A glutamate on one of the target's helices made the most distinctive feature of this site: in the starting model, a run of backbone from the binder's CDR2 loop gathered around it through hydrogen bonds. The target was a TrmB N-terminal domain-containing transcription regulator from Halobacteria, possibly represented here by a single domain, and the binder was a nanobody. Every structure and every verdict on binding below came from computation, not experiment.

Target sequence: MTGEADNRAREEAIEQLTELGLGLYAARTFVGLTVLSRGTAVEVSRTTDVPRTRVYDAVEELSEAGLVAIEESTPKRFTPVGGDEAADLLLERYESRVETLRAALSTVEGEHDRS

Starting nanobody: QVQLVETGGGLVQPGGSLKLSCAASGSSISTFGLGWYRQAPGKQRELVATMARRGLAFSEDSVKGRFTISRDNAKNTVYLQMNSLKPEDTAVYYCNAPDPDYPDVDYWGQGTQVTVSS

The two are predicted to dock like this:
């Protein structure tokens, strides 16, 4: 693996994660953690250029999405889920959003029929 | 926009405790990640503790086990409980709220002085 190929893959992953609904700093943090396999806020900040304060918000977002586990060590460590699991979780969320959209549009169409 | 005002600083002996308060106005603190920073004379401002928007709390290694960040949404206030204070904790302590929508914009209080001295 060359450094250019690795950098391109990281940028592509960040782009796709943001298109799937993650905040930019959450996407950068997740990819940074994937590179590290397991990391602290300092290590993530150093790897991604995300400011450390913003890393903590990103980790909270990722943890709520099921994409990162938080280890209660000192310092705290963050472990990302594997790439296949991340893709499955995000697809599930996207499918759920589409179903919500489908139901909402059906209701909107029904407003036309009643007015 | 949020305005932040710190109180609770003062002079305390080594081993003592203080509780800092940061009162917010203009917006609910529930919409912000919150942090406490400190700056000693001649040094750069450093992060001490942070609370993410939905309530996860983190303390930096330098104060681990001694300082605890908390908040009270009803009072729109964030706190820093400081225990087992050491002379190296002497600094101006600042409350900080990064803007959730604008990554280059942070809101800061004026700071409150903490002095740990015998």
């Amino acid at each position: 693996m060359t450094g250019e190929a690795d950098n391109r893959a990281r940028e592509e992953a960040i782009e796709q994660l943001t298109e799937l609904g993650l905040g930019l700093y959450a996407a950068r943090t997740f990819v940074g953690l994937t590179v590290l396999s397991r990391g602290t806020a300092v290590e993530v900040s150093r790897t991604t250029d995300v400011p450390r304060t913003r890393v903590y918000d990103a980790v909270e977002e990722l943890s709520e999405a099921g994409l990162v586990a938080i280890e209660e060590s000192t310092p705290k460590r963050f472990t990302p889920v594997g790439g296949d699991e991340a893709a499955d979780l995000l697809l599930e969320r996207y499918e759920s959003r589409v179903e919500t959209l489908r139901a909402a549009l059906s209701t909107v169409e029904g407003e036309h029929d009643r007015s | 926009q949020v305005q932040l005002v710190e109180t609770g600083g003062g002079l305390v002996q080594p081993g003592g405790s203080l509780k800092l308060s940061c009162a917010a106005s203009g917006s609910s603190i529930s919409t912000f990640g919150l942090g406490w920073y400190r700056q000693a004379p001649g040094k750069q401002r450093e992060l001490v503790a942070t609370m993410a928007r939905r309530g996860l709390a983190f303390s930096e290694d330098s104060v681990k086990g001694r300082f605890t960040i908390s908040r009270d949404n009803a009072k729109n206030t964030v706190y820093l409980q400081m225990n087992s204070l050491k002379p190296e904790d002497t600094a101006v302590y600042y409350c900080n709220a990064p803007d959730p929508d604008y990554p280059d914009v942070d809101y800061w209080g004026q700071g409150t002085q903490v002095t740990v001295s015998s």

Residues were numbered sequentially along each chain, without an antibody numbering scheme. That glutamate was target E60, and the site also included target R52, T53, R54, Y56 and D57. Both chains had an R54 and an E60, so the owner matters. Every replacement was made in the binder, and each round was compared with the parent, meaning the best design up to that point.

Round 1 introduced L56Y+P103W. In CDR2, L56 had rested against target E60 and hydrogen-bonded to it through the backbone. In CDR3, P103 had touched target Y25 and made a backbone hydrogen bond to target R54. The predicted effect was negative, and the pair was dropped. The variant could not be placed reliably on the target. The larger aromatic rings may have been hard to accommodate, but neither could be blamed individually.

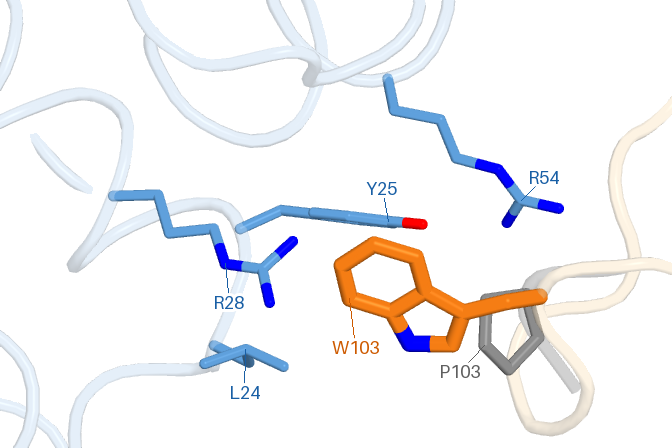
P103W laid onto the parent's pose near target L24, Y25, R28 and R54, with the old side chain in gray, the new one in orange and target residues in blue. Each close-up shows one of several predicted models, with close polar atoms joined by dashes; some don't hold up in repeat predictions, and the text doesn't count them.

Round 2 combined A52G+P98D. A52 in CDR2 had lain against target E60, and P98 in CDR3 against target R54. This pair also had a negative predicted effect and was discarded. No dependable binding mode emerged. Both replacements give the backbone more freedom and might have loosened the loops, though there were no contacts to check that idea against.

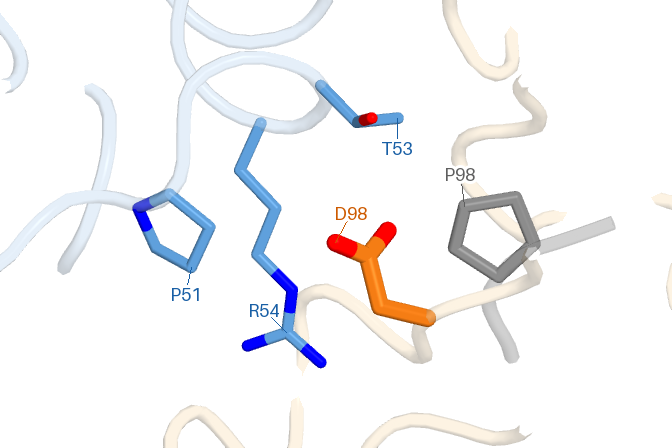
P98D with target P51, T53 and R54.

Round 3 tested P98R alone, again replacing the proline beside target R54. The predicted effect was large and positive, and this variant became the parent. R98 formed a salt bridge with target D57 while still lying against target R54. Elsewhere, binder L47 reached target T53 and binder L56 reached target I70, while hydrogen bonds from the binder R53 backbone to target D57 and from binder E60 to target Y56 disappeared. Pairing with the aspartate probably outweighed the cost of bringing two arginines close together.

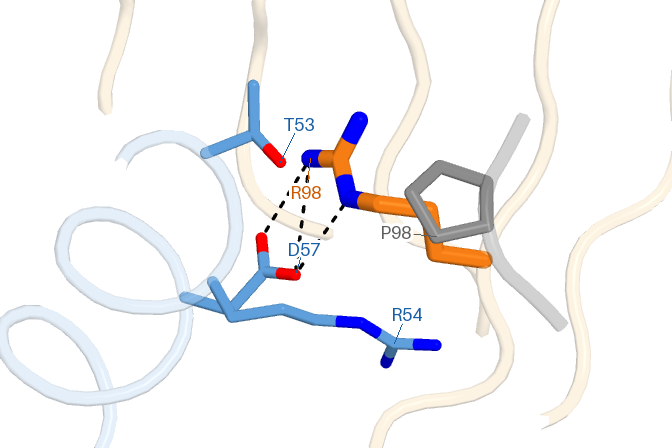
P98R with target T53, R54 and D57.

Round 4 made F58M in CDR2, where the phenylalanine had packed against target Y56, K76 and F78. The predicted effect was neutral, so the parent stayed. Methionine retained only the contact with target Y56. Apparently the ring's wider reach had been contributing little.

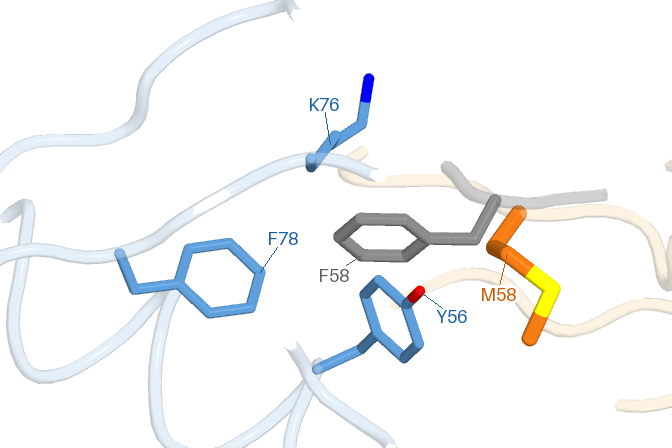
F58M with target Y56, K76 and F78.

Round 5 replaced the same ring, still touching target Y56, K76 and F78, through F58D. Here the predicted effect was positive, and D58 was carried forward. The aspartate hydrogen-bonded to target Y56 and sat against both Y56 and K76. Binder R98 also began to touch target T53, while binder Y37 lost its hydrogen bond to that residue. A carboxylate is a natural partner for a tyrosine hydroxyl, and the nearby lysine probably made its charge welcome, although no salt bridge was seen.

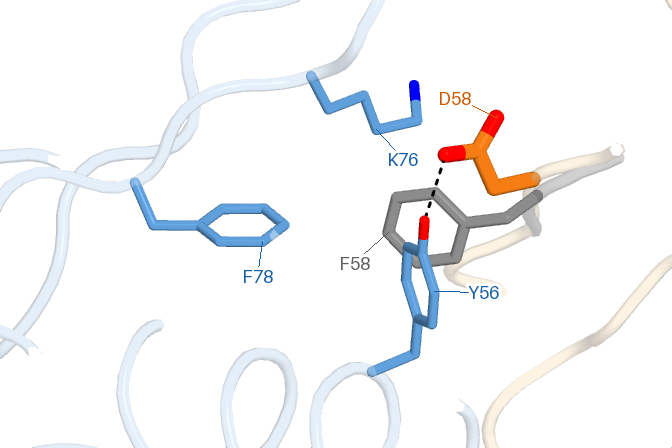
F58D with target Y56, K76 and F78.

In round 6, T50V altered a CDR2 threonine that had leaned on target Y56. A positive predicted effect made this the new parent. Valine kept that contact and added one with target T53. The two side chains have nearly the same shape, but valine carries a methyl in place of the hydroxyl, which likely suited the nonpolar surfaces of these target residues.

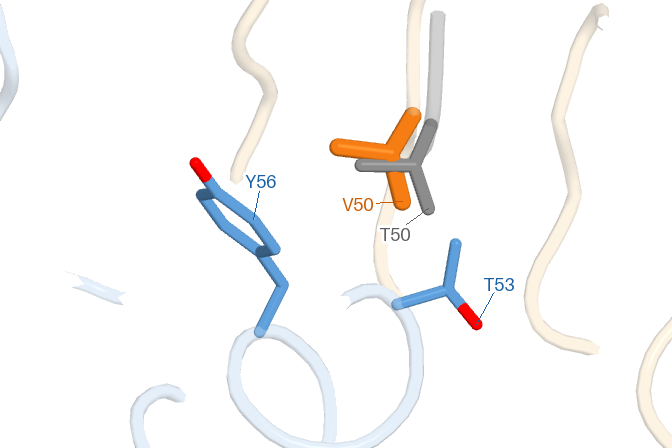
T50V with target T53 and Y56.

Round 7 brought P103Y+D106E into CDR3. P103 had touched target Y25 and bonded through its backbone to target R54, while D106 had formed a salt bridge with that same arginine. Together they had a positive predicted effect, and both were kept. Y103 preserved the proline's contacts and added hydrogen bonds to the backbone of target L24 and Y25, whereas E106 only grazed target R54. Binder P100 settled against target D57, but binder Y37 and R98 left target T53, and binder L47 no longer packed against target R52. The tyrosine's new bonds offered a plausible explanation, but the round could not divide the credit between the replacements.

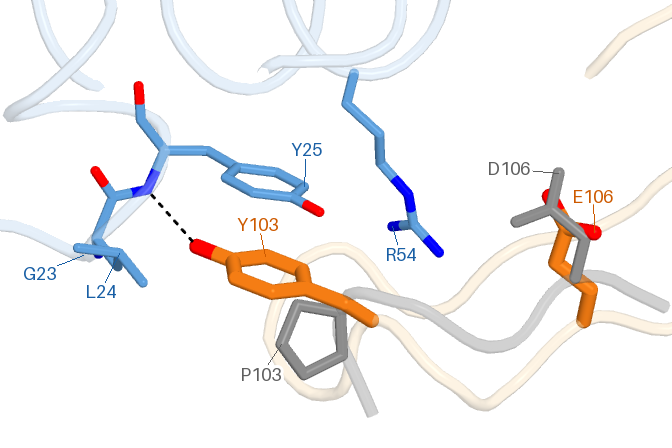
P103Y+D106E with target G23, L24, Y25 and R54.

Round 8 tried D58L, removing the aspartate that bonded to target Y56 and touched target K76. The predicted effect was strongly negative, and the parent was retained. Leucine still packed against target Y56 but lost the hydrogen bond and the lysine contact. Since phenylalanine and methionine had performed alike and aspartate had beaten phenylalanine, this position seemed to reward polar pairing more than hydrophobic bulk.

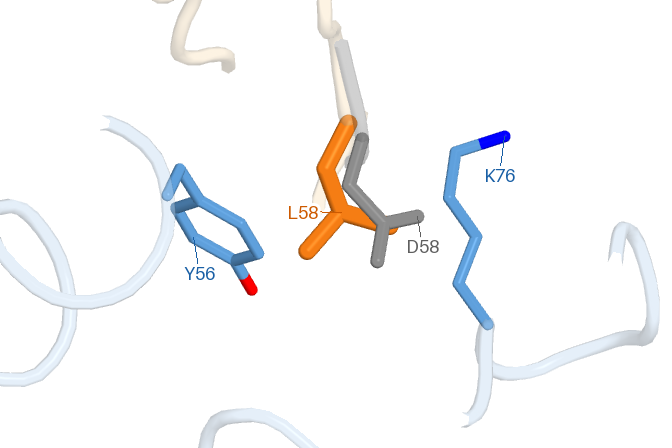
D58L with target Y56 and K76.

Round 9 turned to R53Y in CDR2, where the arginine's only steady contact had been a backbone hydrogen bond to target E60. The variant was rejected, with a large negative predicted effect. Yet tyrosine kept that bond, and binder R98 even regained target T53. The contacts did not explain the loss. The arginine may have supported the loop's shape or supplied useful positive charge near the target's acidic residues.

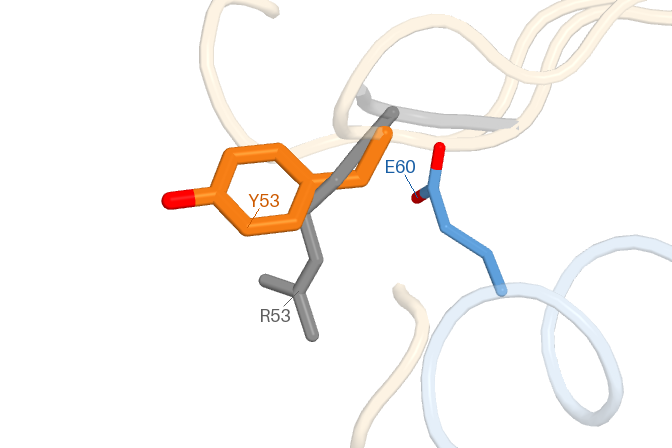
R53Y with target E60.

Round 10 reversed a charge with R98E. The arginine had paired with target D57 while lying beside target R54. The predicted effect proved sharply negative, so R98 stayed. Glutamate formed a salt bridge with target R54 and a hydrogen bond to target T53, but it now faced the like charge of target D57. Binder A52 gained contacts with target Y56 and D57, and the binder R53 backbone bonded to D57 again. Meanwhile, binder P100 left D57 and binder Y103 lost its bonds to the backbone of target L24 and Y25. Between oppositely charged neighbors, the choice of partner seemed to matter: pairing with the target arginine probably pulled CDR3 out of a better arrangement.

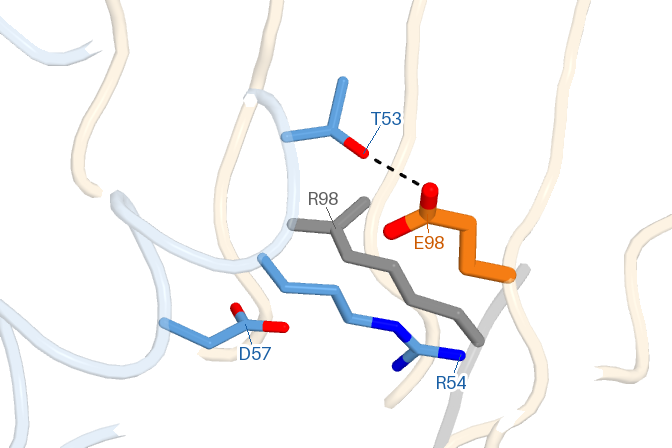
R98E with target T53, R54 and D57.

Round 11 removed adjacent CDR2 arginines with R53A+R54G. Both had made backbone hydrogen bonds to target E60, and binder R54 had also packed against target E60 and E64, forming a salt bridge with the latter. The predicted effect was large and negative, and neither replacement was kept. The modelled complex no longer had a trustworthy pose. Lost positive charge or a looser loop could have been responsible, but this round alone could not say which position mattered.

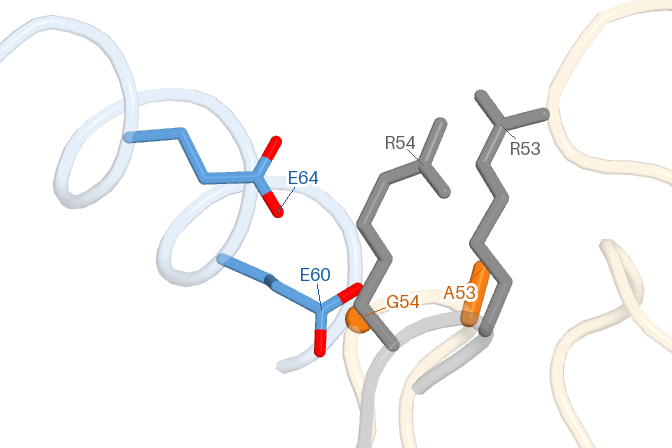
R53A+R54G laid onto the parent's pose near target E60 and E64.

Round 12 made Y103W. The tyrosine had bonded to the backbone of target L24 and Y25, packed against Y25, and made a backbone hydrogen bond to target R54. A strongly negative predicted effect left the parent in place. Tryptophan kept the packing and the bond to target R54, but the bonds to target L24 and Y25 vanished and the binder shifted on the target. Being aromatic was apparently insufficient: tryptophan is bulkier and lacks the hydroxyl that probably anchored tyrosine there.

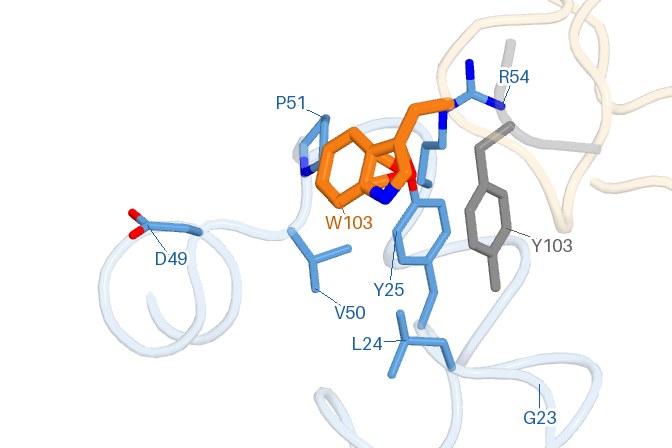
Y103W with target G23, L24, Y25, D49, V50, P51 and R54.

Round 13 tested S59G, at a CDR2 serine with no persistent target contact. Its predicted effect was negative by a wide margin, and serine was retained. Glycine made no steady contact either, but binder V50 lost target T53, binder P100 lost target D57, and binder Y103 lost its bond to target L24. The damage therefore looked indirect, perhaps because a more flexible backbone held the binding surface less firmly.

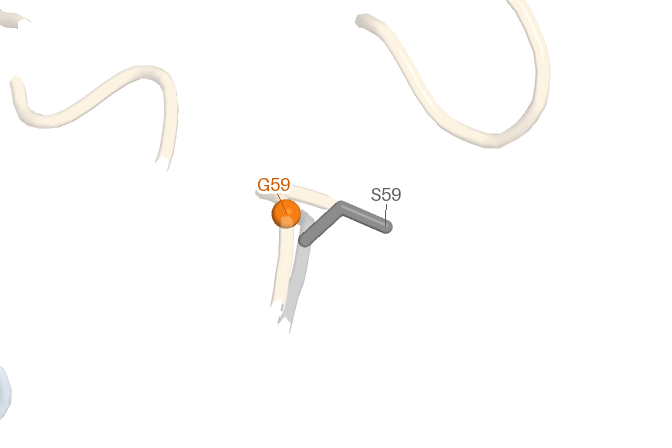
S59G, with no target residue close enough to be drawn.

Round 14 took R54G on its own, removing the binder side chain that packed against target E60 and E64 and formed a salt bridge with E64. The predicted effect was essentially neutral, and the parent was unchanged. Glycine kept only the backbone hydrogen bond to target E60. The salt bridge thus appeared dispensable, which suggested that the loss in round 11 came from R53A, alone or in combination with R54G.

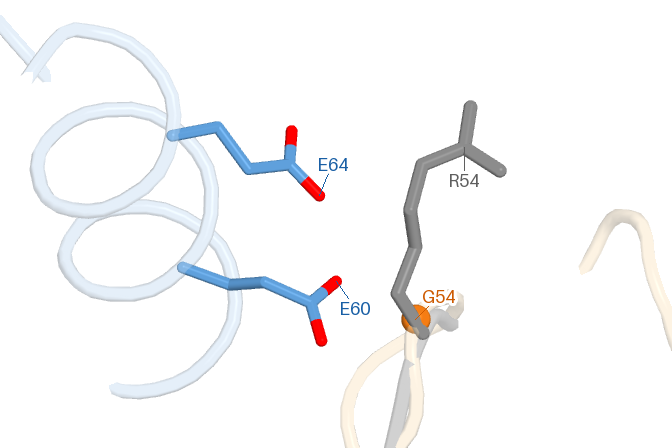
R54G with target E60 and E64.

Round 15 paired D58F+R98N. D58 had bonded to target Y56 and touched target K76, while R98 had paired with target D57 and lain against target R54. The pair was set aside after a large negative predicted effect. Phenylalanine again packed against target Y56, K76 and F78, and asparagine touched and hydrogen-bonded to target R54. Binder Y37 gained target T53 and binder A52 and R53 gained target D57, but binder V50 lost T53 and binder L56 lost target Y56 and V59. Giving up both the aspartate's hydrogen bond and the arginine's salt bridge was the likely cost, though their shares could not be separated.

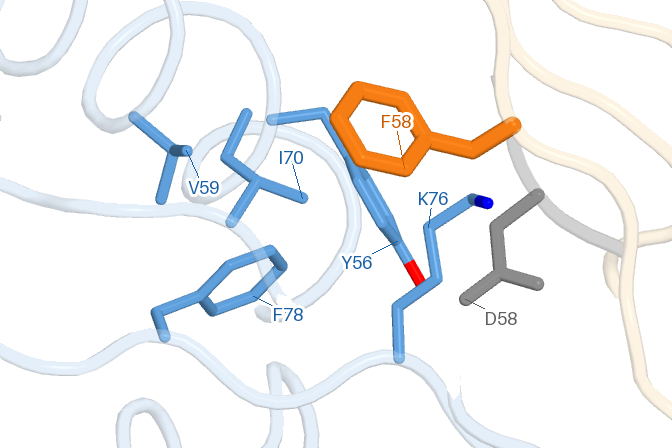
D58F with target Y56, V59, I70, K76 and F78.

Round 16 made R53M, at the arginine whose backbone bonded to target E60. The predicted effect was strongly negative, so the arginine remained. Methionine preserved that bond, but the binder moved, binder P100 lost target D57, and binder Y103 lost its bonds to the backbone of target L24 and Y25. Neither a long flexible side chain nor the earlier aromatic one had substituted for arginine, hinting that its charged end helped position the binder by a route the contacts did not reveal.

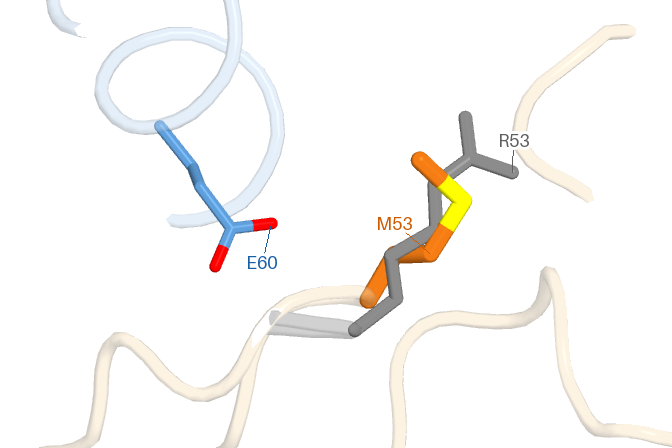
R53M with target E60.

The best design overall was the parent established in round 7, carrying T50V+F58D+P98R+P103Y+D106E. Relative to the starting nanobody, the predicted effect was large and positive, and the interface was modelled with confidence.

Final nanobody: QVQLVETGGGLVQPGGSLKLSCAASGSSISTFGLGWYRQAPGKQRELVAVMARRGLADSEDSVKGRFTISRDNAKNTVYLQMNSLKPEDTAVYYCNARDPDYYDVEYWGQGTQVTVSS

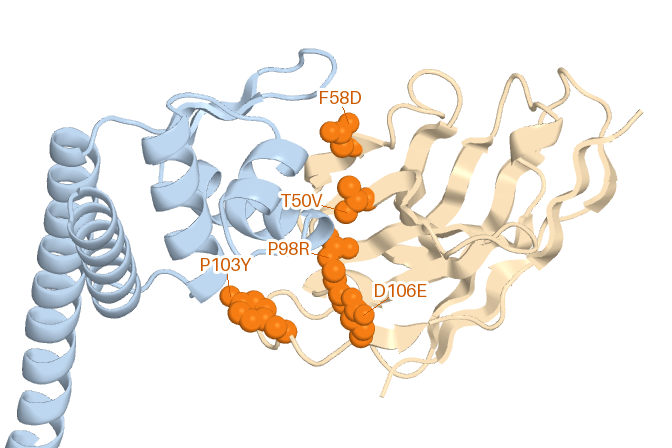
The final complex, with the target in pale blue, the binder in pale orange and the side chains that differ from the start as orange spheres.

For this target, the predictions favored a binder whose CDR2 backbone, from positions 53 to 56, wrapped around target E60, with L56 also packing against target Y56, V59, I70 and K76. Around that core they preferred arginine at binder 98 to pair with target D57, aspartate at 58 to bond to target Y56 beside K76, a small nonpolar valine at 50 against target T53 and Y56, and tyrosine at 103 to reach the backbone of target L24 and Y25. They also favored keeping binder R53 and S59, despite their lack of steady side-chain contacts, while the salt bridge from binder R54 to target E64 appeared optional. The choices they disfavored were an acid at 98, hydrophobic side chains at 58, tryptophan at 103, uncharged replacements at 53 and glycine at 59.